A minibinder for a bacterial YCII-related domain protein

The binder covers a patch of this YCII-related domain-containing protein made up of a helix face, the loops nearby and part of a sheet. The helix face offers charged residues, small glycines and an aromatic ring. All structures and outcomes here are computed, with no measured affinity behind them.

Target sequence: MTRPTFLYVLRLAANLQQDSAWTDRERGLVGAHFQYLKAATEAGQVLLAGRTNEPLDKTFGLVIFEADDESAARRFMEGDPAVKAGVMLATLHPYAVALKR

Starting binder, 76 residues: SNNFTPEQKAALEALHERVLAKLAKRENGPELVRAARNLYAYGQQQPFEPLLEMLERLEAGDEEAIEEIRIEFGFP

A model of the two together, with the target as the first chain:
């Protein structure tokens, strides 16, 4: 039995959709967020992570990952440094991988 | 917090400013400048040598380094 798959969708918090609103705290969390997902990808938990190549007010990220259940998936999403700090807002979705290469 | 020496901090800041100036002139300059600022803020919480090496590559116009920061540090 394969582990359930989930998706979380990331968007920049509304107050940070202009560069002038950023402080060094928020800037540093972007790298921490990337490293969180990189480690999870290397461990096999994240199947794919990426973002749209769009302006700040439209760009969004997708993280497709496995977890034992919805509660575990939510803990993983909320453990993302950018989500935890409120720099990015995230929604969690049960997900089915229909096709991949 | 890092334990960079005053000389290390000054060198990083001078290099960072030169990198920002170079990236601002490129196509997608605003995106690249944002990524470099995110890199710098994150990098100040990390060992000195990786940040220095990345900034040196960016100053040199290394296209691979530029794409790396765009991907890793350009999100929101």
């Amino acid at each position: 039995m394969t582990r359930p798959t989930f998706l979380y969708v990331l968007r920049l918090a509304a107050n940070l959709q202009q560069d002038s609103a950023w402080t060094d705290r928020e800037r540093g969390l972007v790298g921490a967020h990337f490293q969180y997902l990189k480690a999870a990808t290397e461990a096999g938990q994240v199947l794919l992570a990426g973002r749209t190549n769009e302006p700040l007010d439209k760009t969004f990220g997708l993280v497709i990952f496995e977890a034992d259940d919805e509660s575990a998936a939510r803990r993983f999403m909320e453990g993302d440094p950018a989500v935890k700090a409120g720099v990015m807002l995230a929604t969690l979705h049960p997900y089915a991988v229909a096709l991949k290469r | 917090s890092n334990n960079f020496t005053p000389e290390q901090k000054a060198a990083l800041e001078a290099l960072h400013e030169r990198v920002l100036a170079k990236l601002a002139k490129r196509e997608n300059g605003p995106e690249l400048v944002r990524a470099a600022r995110n890199l710098y803020a994150y990098g100040q919480q990390q060992p000195f040598e990786p940040l220095l090496e990345m900034l040196e590559r960016l100053e040199a116009g290394d296209e691979e380094a530029i794409e790396e920061i765009r991907i890793e540090f350009g999100f929101p």

At the start, the binder's second helix lays Arg34, Asn38, Ala41 and Tyr42 along the target, from Asp19 to Gln35. On its fourth helix, Arg70 hydrogen-bonds to target Arg51 and Asn53, Glu72 rests on target Phe34, and Phe73 on target Gly31.

The first mutant combines P47D, I69M and F73H and is predicted to stabilize the complex. Binder positions 47 and 69 make no steady target contact before or after. Phe73 lay against target Gly31, whereas His73 only grazes Val30 and Gly31. The contacts do not explain the gain, and no single swap can take the credit. All three are carried forward.

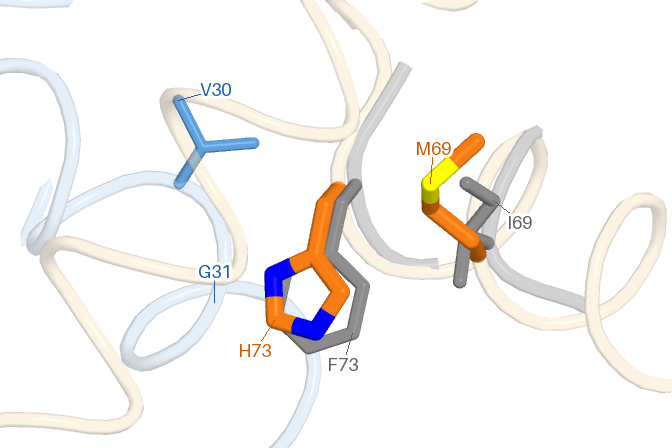
F73H and I69M with target Val30 and Gly31, showing old side chains in gray, new ones in orange and target residues in blue. These views use one predicted model apiece and draw its polar contacts as dashes; the text follows the consensus of the predictions, so the two can differ.

With A41I, Y42L and G74T together, computed binding goes down sharply. Ile41 keeps alanine's contacts with target Asp24 and Arg27, and Thr74 adds a hydrogen bond to target Arg51. Leu42, however, leaves the Gly28, Gly31 and Ala32 surface that tyrosine covered. That loss is a plausible cause, though the three swaps are not separated here.

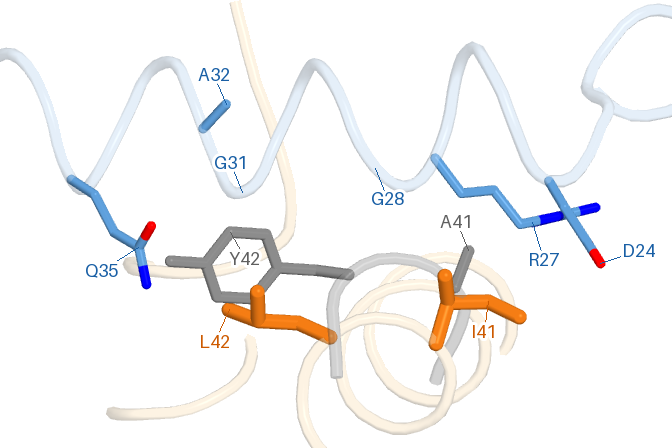
A41I and Y42L with target Asp24, Arg27, Gly28, Gly31, Ala32 and Gln35.

E72M makes the design far less likely to bind, by the model. Glutamate lay against target Phe34, and with methionine the binder has no reliable placement. A greasy side chain might seem a natural partner for that ring, so the result hints that the polar end matters.

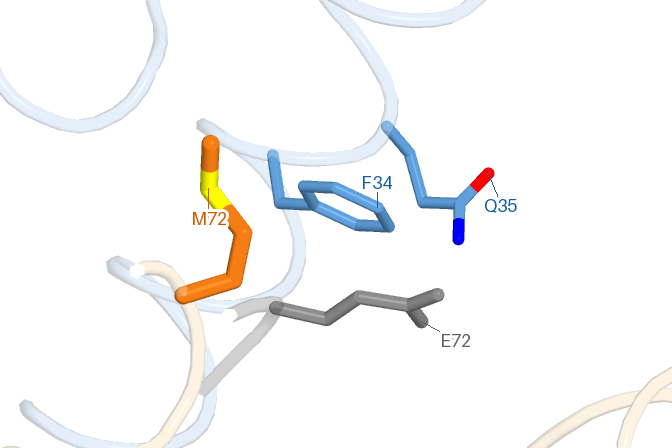
E72M with target Phe34 and Gln35.

Y42D is predicted to destabilize the complex severely. The tyrosine's cover over target Gly28, Gly31 and Ala32 gives way to an uncertain binding arrangement. Glycines leave a flat stretch of helix that a ring can lie on, and a short, charged aspartate is probably a poor substitute.

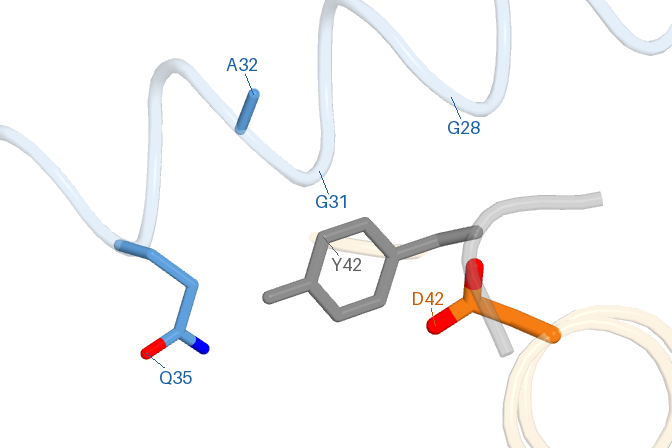
Y42D with target Gly28, Gly31, Ala32 and Gln35.

Y42E is also expected to reduce affinity greatly, and the model again cannot settle on a complex. Glutamate reaches farther than aspartate, but it has no flat face, and the target's glycine patch has no charge to pair with it.

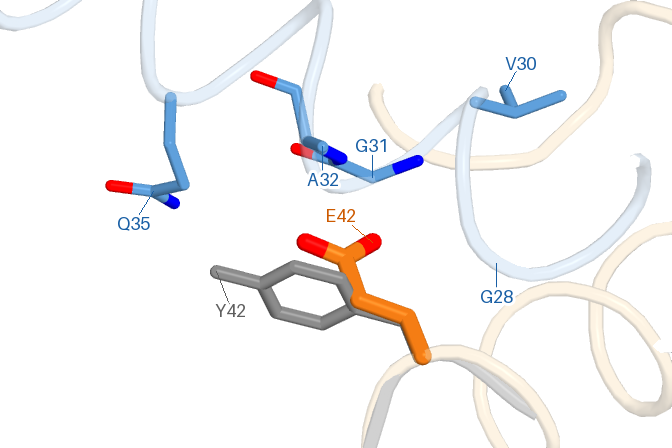
Y42E laid onto the earlier design's pose, with target Gly28, Val30, Gly31, Ala32 and Gln35.

Computed binding falls steeply with Y42L alone. Leucine touches target Arg27 and Gly28 but not Gly31 or Ala32, and the binder shifts. Binder Glu68 and Glu72 find new partners, while Arg34 loses its salt bridge to target Asp19 and Asn38 leaves target Arg27 and Val30. Hydrophobicity alone seems insufficient at position 42, and all three replacements point to a need for the broad ring.

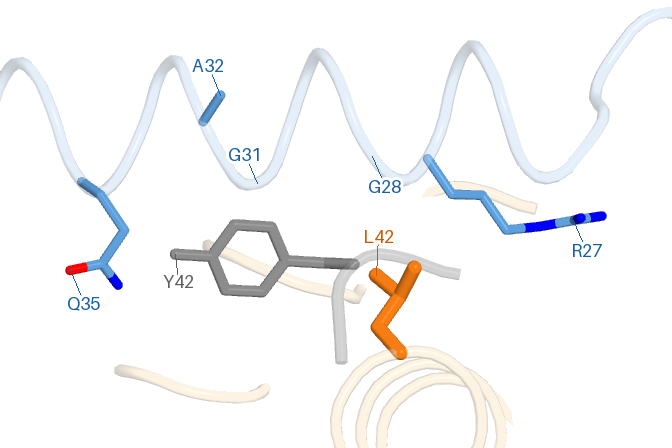
Y42L with target Arg27, Gly28, Gly31, Ala32 and Gln35.

The E72S mutant is much less likely to bind, by the model. Serine still touches target Phe34, but the binder moves, and its Glu68 now meets that ring and target Lys38. Binder Arg34 and Asn38 lose the same contacts as with Y42L. Serine may be too short to reach Phe34 from the original placement.

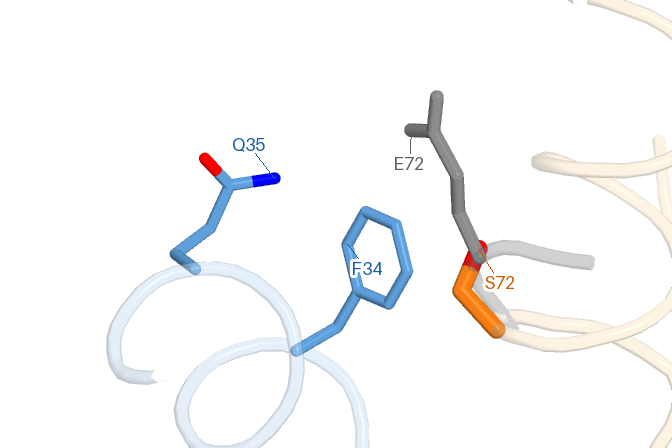
E72S with target Phe34 and Gln35.

Combining R37Y, N38D and E72F is expected to reduce affinity drastically. Binder Arg37 only brushed target Arg27, Asn38 lay against Arg27 and Val30, and Glu72 against Phe34. The mutant has no dependable pose, so the loss cannot be traced to one swap.

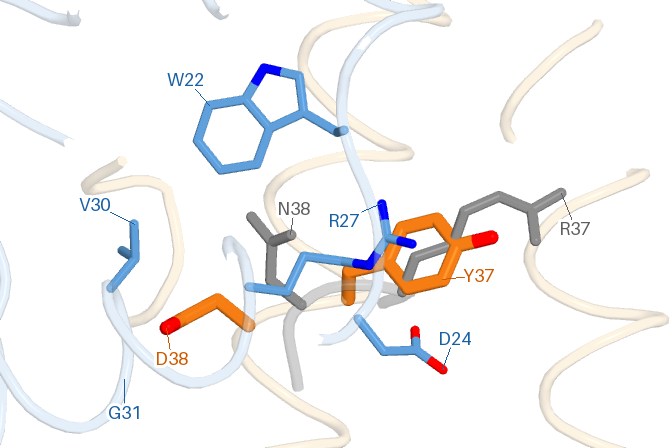
N38D and R37Y with target Trp22, Asp24, Arg27, Val30 and Gly31.

For E72N, the prediction is a strongly destabilized complex. Asparagine rests on target Phe34 as glutamate did, so the contacts do not account for the drop. Like serine, it is polar but shorter than glutamate, which suggests that reach matters.

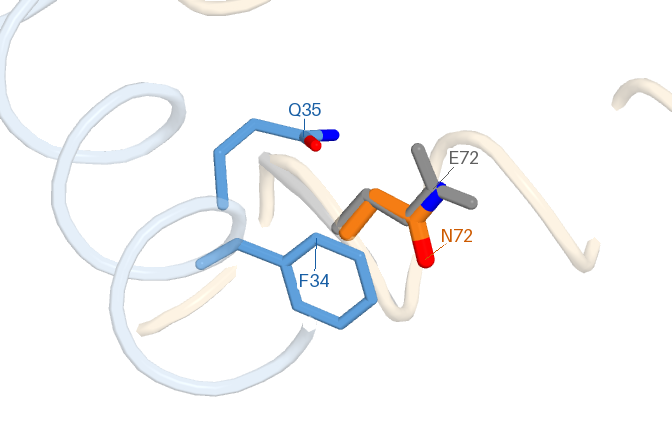
E72N with target Phe34 and Gln35.

A41K sends computed binding far down. Alanine fits against target Asp24 and Arg27, while the lysine mutant cannot be placed with confidence. Lysine could in principle pair with Asp24, but its length and the positive charge of Arg27 probably work against it.

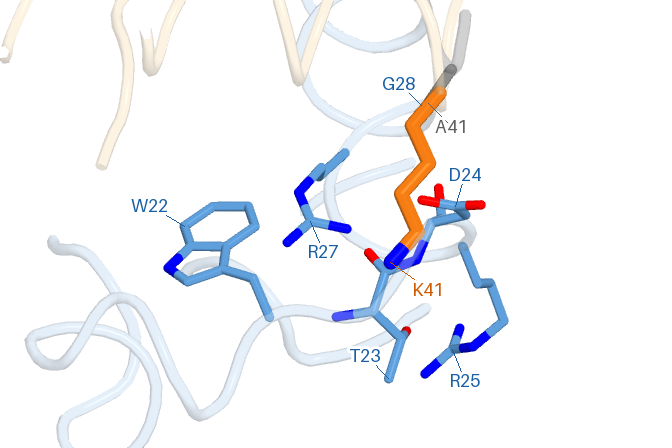
A41K laid onto the earlier design's pose, with target Trp22, Thr23, Asp24, Arg25, Arg27 and Gly28.

P76I, at the binder's C-terminus, is expected to enhance affinity. Proline touched target Leu12 and Met88, whereas isoleucine lies against target Arg51. A branched hydrophobic side chain can sit along the arginine's carbon stem, and removing proline may free the tail to settle better. This mutant becomes the best design so far.

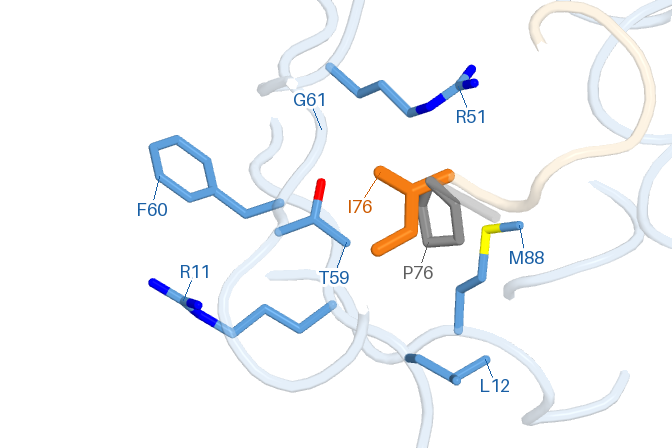
P76I with target Arg11, Leu12, Arg51, Thr59, Phe60, Gly61 and Met88.

With E72Q, computed binding is essentially unchanged, and Glu72 stays. Glutamine keeps the contact with target Phe34 and matches glutamate's length without its charge. Set beside methionine, serine and asparagine, this suggests that the position needs both that reach and a polar tip, with the charge optional.

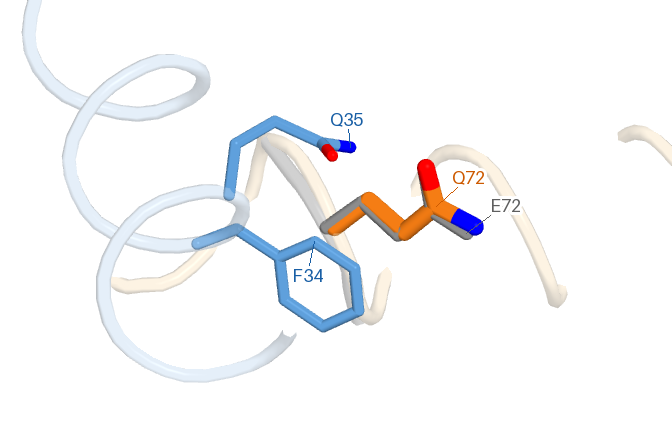
E72Q with target Phe34 and Gln35.

R34H is predicted to stabilize the complex. Arginine formed a salt bridge with target Asp19 and touched Leu56. Histidine hydrogen-bonds to Asp19, keeps Leu56 and adds Trp22, so its compact ring appears to suit both the polar and the hydrophobic neighbors. Binder Asn38 leaves target Val30 but gains a hydrogen bond to Arg27, and binder Arg37 settles against Arg27 while forming a salt bridge with Asp19. His34 joins the best design so far, in which Ile76 also nestles among target Leu10, Arg11, Leu12, Arg51, Thr59, Phe60 and Met88.

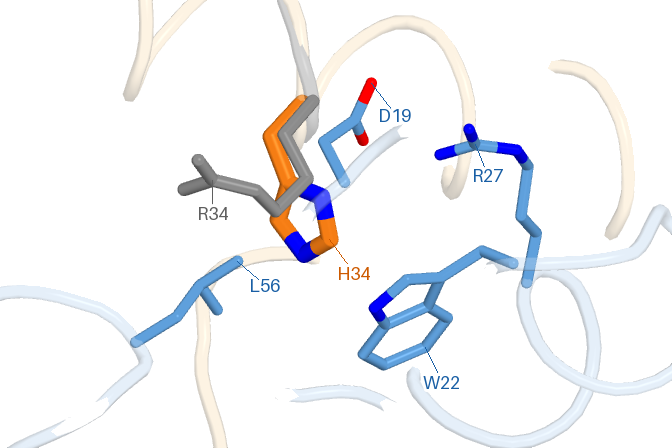
R34H with target Asp19, Trp22, Arg27 and Leu56.

H34E leaves the design less likely to bind, by the model. Glutamate forms a salt bridge with target Arg27 but gives up histidine's contacts with Asp19, Trp22 and Leu56, and binder Phe75 changes partners. Repulsion from Asp19 and the lost ring packing probably outweigh the new ion pair.

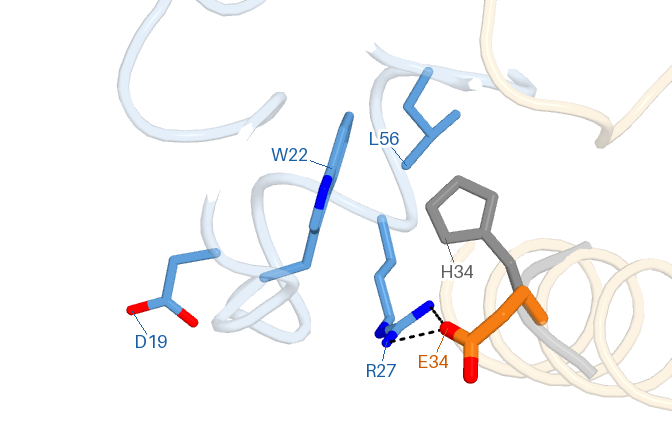
H34E with target Asp19, Trp22, Arg27 and Leu56.

Computed binding goes down when R37Q, A41S and I76W are combined. Gln37 stays on target Arg27 but lacks the salt bridge to Asp19, while Ser41 adds a hydrogen bond to Asp24. Trp76 reaches target Val30 and Gly61 but leaves Leu10, Arg11 and Thr59. Hydrogen bonds from binder Asn38 to target Arg27 and from binder Arg70 to target Arg51 also disappear. Which swap is responsible remains open.

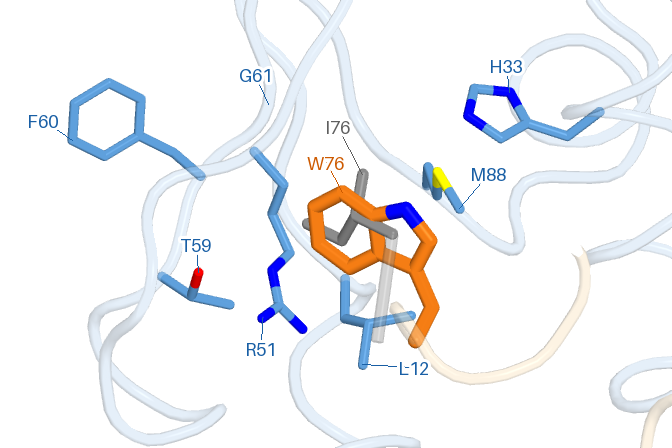
I76W with target Leu12, His33, Arg51, Thr59, Phe60, Gly61 and Met88.

F75D is expected to leave affinity about where it was. Phenylalanine lay across target Glu54, Pro55, Leu56 and Thr59. Aspartate keeps Leu56 and Thr59 and forms a salt bridge with target Arg51, to which binder Ile71 also gains a backbone hydrogen bond. The polar gains seem to balance the lost packing, and Phe75 is retained.

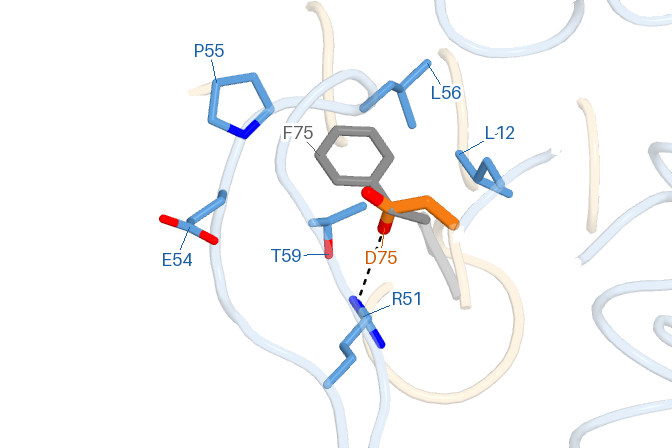
F75D with target Leu12, Arg51, Glu54, Pro55, Leu56 and Thr59.

A large destabilization of the complex is predicted for N38E. Asparagine both touched and hydrogen-bonded to target Arg27, and with glutamate no convincing arrangement emerges. Although the charge complements Arg27, the longer side chain may not fit, or its charge may be costly to bury.

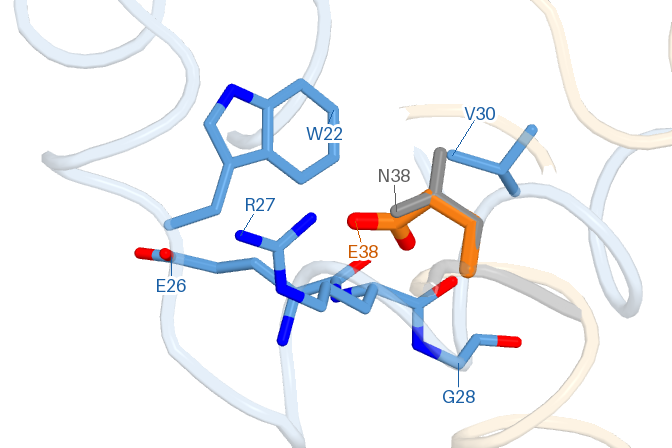
N38E laid onto the earlier design's pose, with target Trp22, Glu26, Arg27, Gly28 and Val30.

By the model, N38P is far less likely to bind, and its placement is uncertain too. Proline cannot supply asparagine's side-chain hydrogen bond to target Arg27, and it probably distorts the helix that carries binder His34, Ala41 and Tyr42.

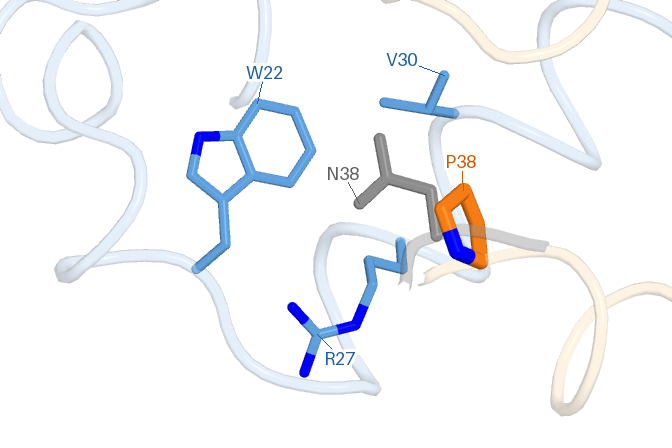
N38P with target Trp22, Arg27 and Val30.

The best design overall carries R34H, P47D, I69M, F73H and P76I. It is predicted to bind far better than the starting design, and its modelled interface is confident.

Final binder: SNNFTPEQKAALEALHERVLAKLAKRENGPELVHAARNLYAYGQQQDFEPLLEMLERLEAGDEEAIEEMRIEHGFI

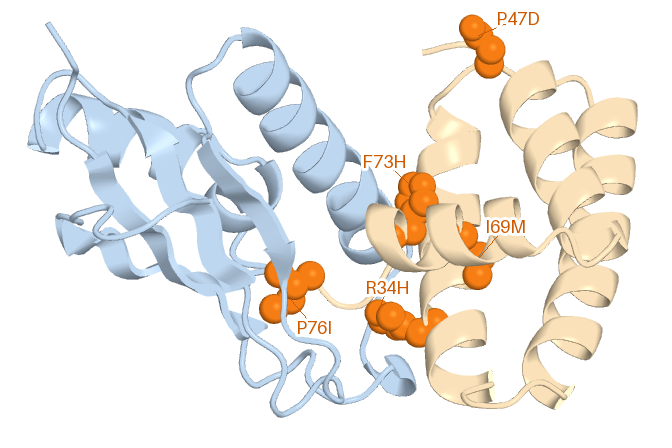
The whole final complex, with the target in pale blue, the binder in pale orange and side chains that differ from the start as orange spheres.

On the binder's second helix, the predictions favor histidine at 34 against target Asp19, Trp22 and Leu56, a compact neutral amide at 38 for target Arg27, a small residue at 41, and tyrosine's broad ring at 42 over the target's glycines. Binder Arg37 and Arg70 supply polar contacts, though neither is tested alone. Position 72 does best with glutamate or glutamine against target Phe34, and position 76 with isoleucine against the target's sheet. Position 75 accepts either phenylalanine for packing or aspartate for a salt bridge.

The predictions argue against glutamate at 34 or 38, proline at 38, lysine at 41, acids or leucine at 42, and short polar residues or methionine at 72. On this surface, a side chain's size and shape appear to matter more than the chance of an extra salt bridge.